# Nanobody mutations against a *Hoeflea olei* surface antigen domain-containing protein

Target, the surface antigen domain-containing protein of *Hoeflea olei*: MSALTIDDSTTGAITPLSADSEIQSDSTVIRDLVGALGQAGMAEPQPWSNTLTGSAGVIGGVTAVADGARACRQFRTTRHSYDGVGMFEGRVCQRPDGGWDLLNFDRIGA

Starting nanobody, numbered sequentially along the chain: QVQLVESGGGLVQPGRSLRLSCAASGYTGRFLLMAWYRQAPGKQRELVASILSGGTTGYADSVKGRFTISRDNGKNTVYLQMNSLKPEDTAVYYCNVDVDNYWGQGTQVTVSS

Predicted complex (target, then binder):
Amino acid sequence: MSALTIDDSTTGAITPLSADSEIQSDSTVIRDLVGALGQAGMAEPQPWSNTLTGSAGVIGGVTAVADGARACRQFRTTRHSYDGVGMFEGRVCQRPDGGWDLLNFDRIGA
Amino acid sequence: QVQLVESGGGLVQPGRSLRLSCAASGYTGRFLLMAWYRQAPGKQRELVASILSGGTTGYADSVKGRFTISRDNGKNTVYLQMNSLKPEDTAVYYCNVDVDNYWGQGTQVTVSS
């Protein structure tokens, strides 16, 4: 196992596994895209790609949800990577400064 | 009013092949993604294969090397060529486009001796 394939921290990776590092990188691309969507864009499927990992996919099912006073968005996306395809779901919530936090990014359906 | 119609399912013996088709009607655009999912009895629906509009494909580990997804953008049709079928491939196969927007009715695939 190399540094790319090892998550040395069970609570937060400094040296994640290779596959986990790519998923984390892809999740950042997806977070930023979902956060930047306007209302019309949330109603449409959105393609994404990550040149650092070679991954790509299509985001869909973006819905506005509330988490107390925070504006949040729930989404699902395919993720096409060198090792296959998967479905992921996640939630992003807006910070007071206008940026977005990704609260979760979980593989679903396998 | 997009409608998806799957076809090509059936009962086959292990080791045989089937080709599934899904035709979309009621839409003149081009889908960003076309995909096949399957659901076996008592199990959650799982993504089997998908193909992006640019031609990039992806497969679940359980079907790699045996299944091939393709699409005809001129007909808004997606295909799944299923070779070397196994009993564990038994499921209802569903066509999907553009992640959670449109789904077909499903076609049954049964692999049994």

All structures and binding effects described here are inferred by computation rather than observed.

## Round 1: binder position 58

The first mutation puts aspartate in place of Gly58, a CDR2 residue that grazes target His80 and Val85. The variant's predicted grip loosens greatly, and no reliable pose emerges. There may be no room for a side chain here, so the starting design remains the running best.

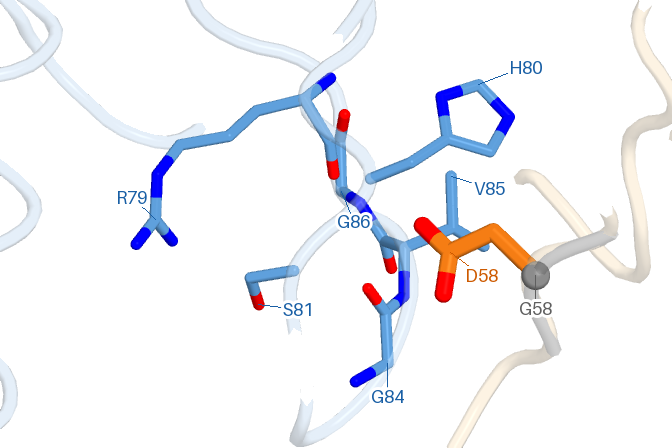
Aspartate in place of Gly58 near target His80 and Val85, overlaid on the earlier pose, with the old side chain gray, the new one orange and target residues blue. Only one of the repeated predictions is pictured each time, with dashes for its possible hydrogen bonds; a bond that most other predictions lack is treated as absent in the text.

## Round 2: binder positions 50 and 52

CDR2 receives alanine in place of Ser50, which hydrogen-bonds to target His80, and valine in place of Leu52, which packs against the same histidine. Modelling indicates severely impaired binding and leaves the pose uncertain. Losing the hydroxyl, shortening the leucine, or both could be responsible.

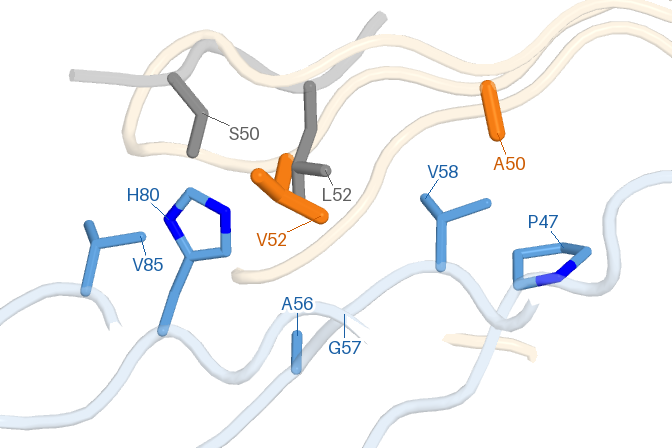
Alanine in place of Ser50 and valine in place of Leu52, near target Val58, His80 and Val85.

## Round 3: binder position 99

CDR3 takes glutamate in place of Val99, which rests against target Val58, Gly60, Arg76 and Met87. Predicted binding deteriorates relative to the running best. Glutamate keeps Met87 and reaches Thr78 but loses the other contacts, suggesting that this site suits a compact, nonpolar group despite the nearby arginine.

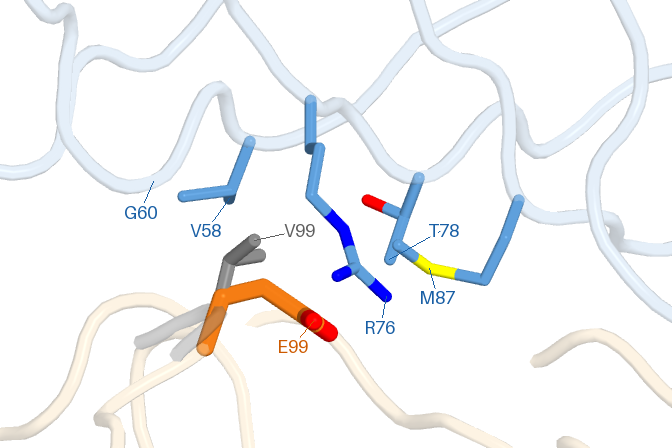
Glutamate in place of Val99, among target Val58, Arg76, Thr78 and Met87.

## Round 4: binder positions 32 and 100

This round introduces tyrosine in place of Leu32 in CDR1 and glycine in place of Asp100 in CDR3. The leucine packs against target Pro45, Pro47 and Val58, while the aspartate only brushes Arg76. The variant is computed to be a far better binder and becomes the running best.

Both new residues keep their predecessors' contacts, which leaves the gain unexplained. A broader ring against the prolines or a more flexible CDR3 could contribute.

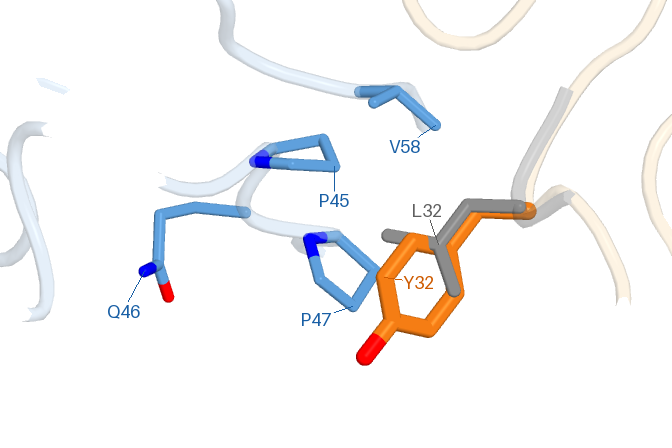
Tyrosine in place of Leu32, beside target Pro45, Pro47 and Val58.

## Round 5: binder positions 32 and 56

Leucine returns in place of Tyr32, which lies against target Pro45, Pro47 and Val58. It comes with arginine in place of Thr56, a CDR2 residue that scarcely reaches target His80. The nanobody is predicted to bind more strongly, and both mutations are carried forward alongside Gly100.

Leucine covers the same patch as tyrosine. Arg56 packs against target His80 and hydrogen-bonds to the backbones of Gly54 and His80. These bonds may explain the gain, although the two mutations are not separated.

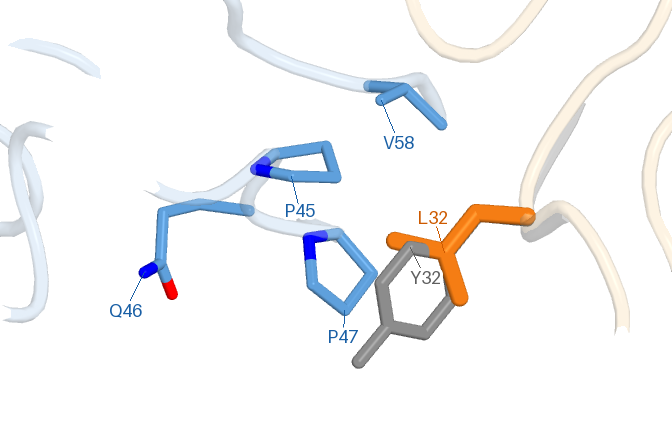
Leucine in place of Tyr32, beside target Pro45, Pro47 and Val58.

## Round 6: binder position 50

The mutation is tyrosine in place of Ser50, a hydrogen-bond partner of target His80. The modelled grip loosens sharply, with no dependable pose. Tyrosine also has a hydroxyl, but its ring is probably too large for the space serine occupies.

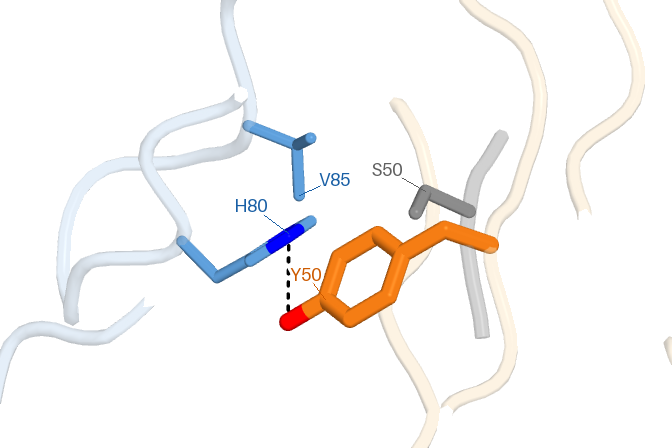
Tyrosine in place of Ser50, near target His80 and Val85.

## Round 7: binder positions 32 and 56

This variant has alanine in place of Leu32, which contacts target Pro45, Pro47 and Val58. It also has leucine in place of Arg56, which bonds to the backbones of target Gly54 and His80. The model reports heavily impaired binding.

Ala32 reaches only Val58, and Leu56 packs against His80 without either hydrogen bond. Both losses may matter.

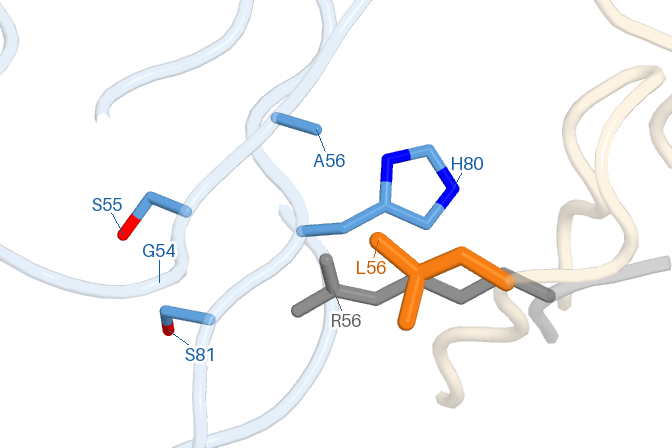
Leucine in place of Arg56, near target Gly54 and His80.

## Round 8: binder position 58

Position 58 receives valine in place of glycine, which lightly contacts target His80 and Val85. Computed binding falls far below the running best, and the pose is unresolved. Since charged and nonpolar replacements both fare badly, the likely requirement is glycine's small size or backbone freedom.

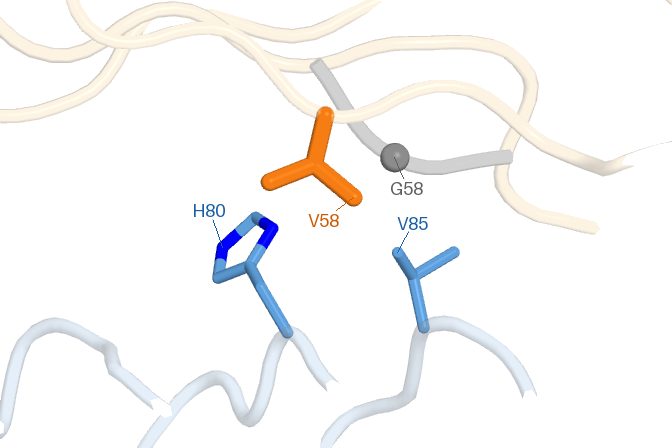
Valine in place of Gly58, near target His80 and Val85.

## Round 9: binder position 33

CDR1 takes glycine in place of Leu33, which packs against target Val58 and Thr78. The variant is predicted to be a better binder and becomes the running best.

Gly33 merely skims Val58, but other binder residues gain target contacts: Leu32 with Gln46, Ser50 with Val85, and Leu52 with Ala56. Removing the side chain may let the loops settle closer, apparently outweighing the loss of Arg56's bond to the His80 backbone.

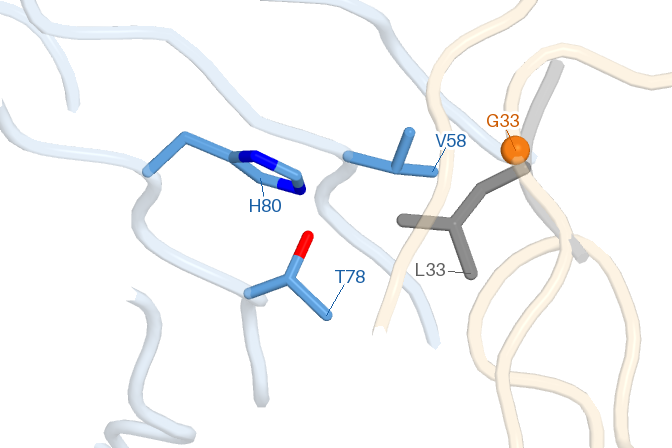
Glycine in place of Leu33, near target Val58, Thr78 and His80.

## Round 10: binder position 52

The mutation is phenylalanine in place of Leu52, which now sits against target Ala56, Gly57 and His80. The nanobody is expected to bind much less strongly and has no credible pose. The rigid ring probably fits poorly where branched leucine lies.

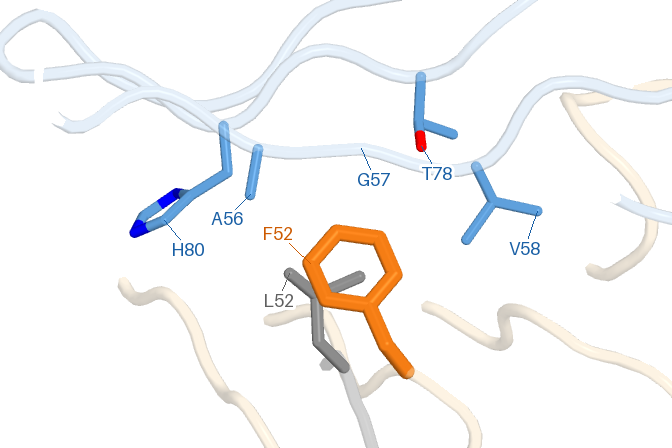
Phenylalanine in place of Leu52, near target Ala56, Gly57 and His80.

## Round 11: binder position 98

CDR3 receives glutamate in place of Asp98, which packs against target Pro45. The predicted grip loosens. Glutamate still meets Pro45, but binder Leu32 loses target Gln46. With charge unchanged, the extra length may be disturbing CDR1.

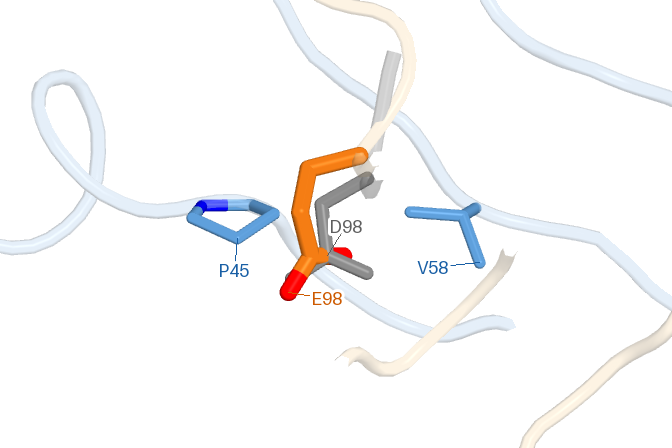
Glutamate in place of Asp98, near target Pro45 and Val58.

## Round 12: binder positions 52 and 54

CDR2 takes tryptophan in place of Leu52, which touches target Ala56, Gly57 and His80, and tyrosine in place of binder Gly54, which has no lasting target contact. Modelling gives greatly impaired binding and no settled pose. Crowding at position 52 would agree with round 10, though losing the loop glycine could also hurt.

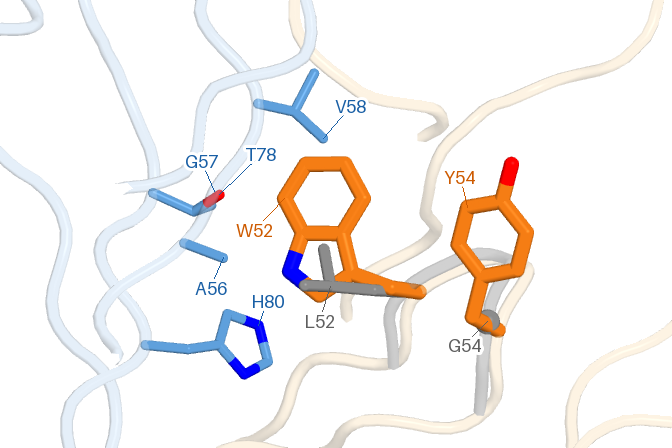
Tryptophan in place of Leu52 and tyrosine in place of binder Gly54, overlaid on the earlier pose near target Ala56, Gly57 and His80.

## Round 13: binder positions 33 and 56

Proline in place of Gly33, which skims target Val58, is paired with threonine in place of Arg56, which bonds to the target's Gly54 backbone and packs against His80. Predicted binding deteriorates steeply, and no reliable pose is found. Proline may constrain CDR1, while threonine is probably too short to make arginine's bond.

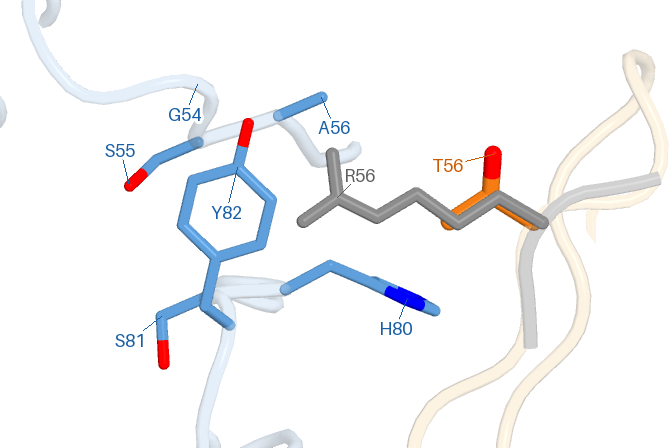
Threonine in place of Arg56, overlaid on the earlier pose near target Gly54 and His80.

## Round 14: binder positions 32 and 98

The mutations are methionine in place of Leu32, which covers target Pro45, Gln46, Pro47 and Val58, and tryptophan in place of Asp98, which also meets Pro45. The variant is modelled as a far worse binder, with an uncertain pose. Tryptophan may crowd this shared patch, but methionine's part is unknown.

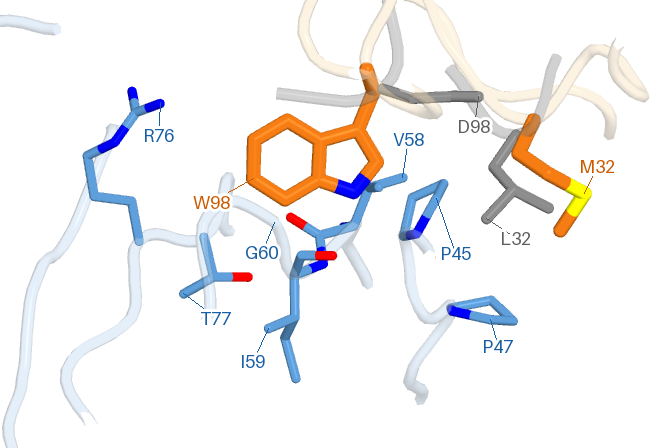
Methionine in place of Leu32 and tryptophan in place of Asp98, overlaid on the earlier pose near target Pro45, Pro47 and Val58.

## Round 15: binder positions 50 and 59

CDR2 receives threonine in place of Ser50 and aspartate in place of Tyr59. The serine bonds to target His80 and packs against Val85, while the tyrosine's backbone bonds to that of Val85. The nanobody is predicted to bind less strongly.

Both hydrogen bonds survive, but position 50 loses its Val85 packing. Threonine's extra methyl or the new charge at position 59 may disturb the fit.

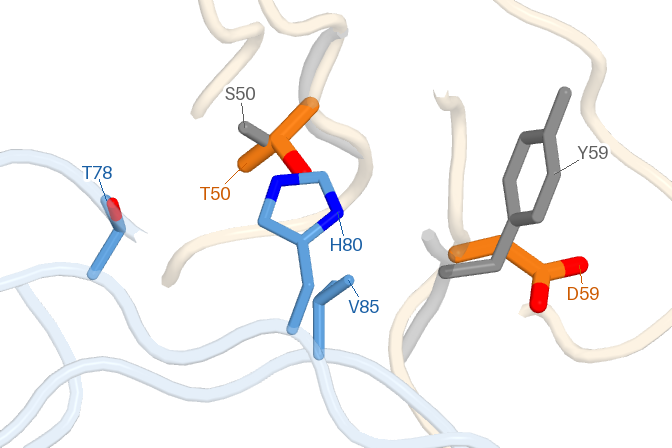
Threonine in place of Ser50 and aspartate in place of Tyr59, near target His80 and Val85.

## Round 16: binder position 52

The mutation is asparagine in place of Leu52, the neighbour of target Ala56, Gly57 and His80. The computed grip loosens greatly, leaving no dependable pose. Asparagine is similar in size but polar, so together with round 10 this suggests that both shape and hydrophobicity matter.

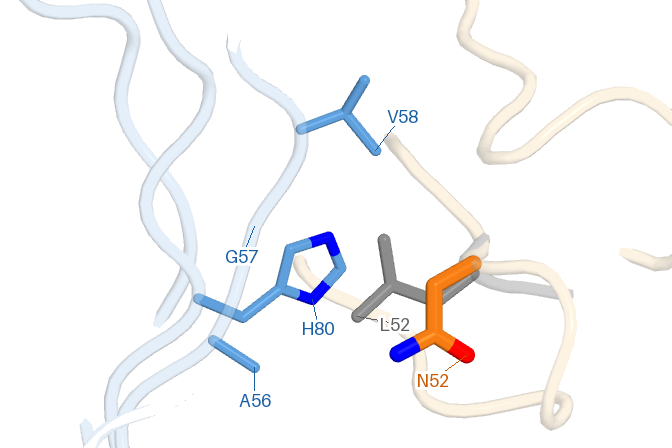
Asparagine in place of Leu52, overlaid on the earlier pose near target Ala56, Gly57 and His80.

## Round 17: binder positions 56 and 98

This variant has tyrosine in place of Arg56, which engages target Gly54 and His80, and methionine in place of Asp98, which touches target Pro45. The model indicates severely impaired binding without a credible pose. Either tyrosine's failure to mimic arginine's bonding or the longer side chain at position 98 could be the cause.

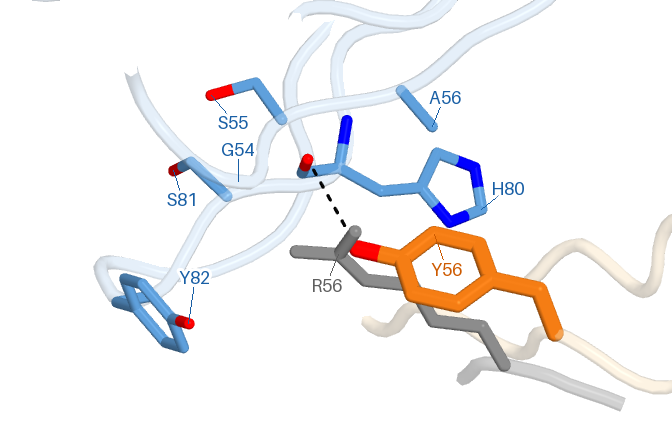
Tyrosine in place of Arg56, near target Gly54 and His80.

## The resulting design

The best design overall comes from round 9, with glycine in place of Leu33, arginine in place of Thr56 and glycine in place of Asp100. It is predicted to bind far better than the starting nanobody, and its modelled interface is confident.

Final sequence: QVQLVESGGGLVQPGRSLRLSCAASGYTGRFLGMAWYRQAPGKQRELVASILSGGRTGYADSVKGRFTISRDNGKNTVYLQMNSLKPEDTAVYYCNVDVGNYWGQGTQVTVSS

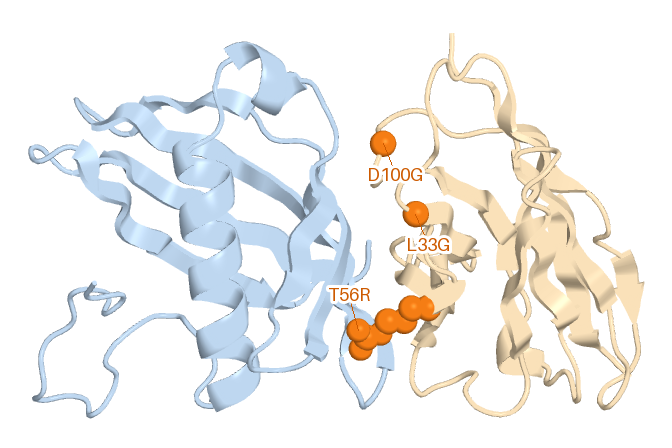
The final complex, with the target pale blue, the binder pale orange and side chains that differ from the start as orange spheres.

## What the target wants from a binder

Around target His80, the predictions favor a closely fitted CDR2: small, hydrogen-bonding serine at binder position 50, aliphatic leucine at 52 and glycine at 58. They also favor a long donor such as arginine at 56 to reach the target's Gly54 backbone, although that position never changes alone.

The target's Pro45, Pro47 and Val58 patch suits a sizeable side chain at binder position 32, either leucine or tyrosine, with short aspartate at 98 and compact, nonpolar valine at 99. Glycine is favored at 33. It is also retained at 100, where its own contribution is not isolated.

Other contacts complete the modelled interface. Binder Tyr59 and Lys64 bond to the backbones of target Val85 and Asp83, and binder Asn101 bonds to target Arg76. Framework residues Tyr37, Arg45, Glu46 and Leu47 together cover target Val85 to Met87, Gly109 and Ala110.

The predictions disfavor aromatic bulk at binder positions 50 and 52, a polar residue at 52, side chains at 58, added length at 98 and negative charge at 99.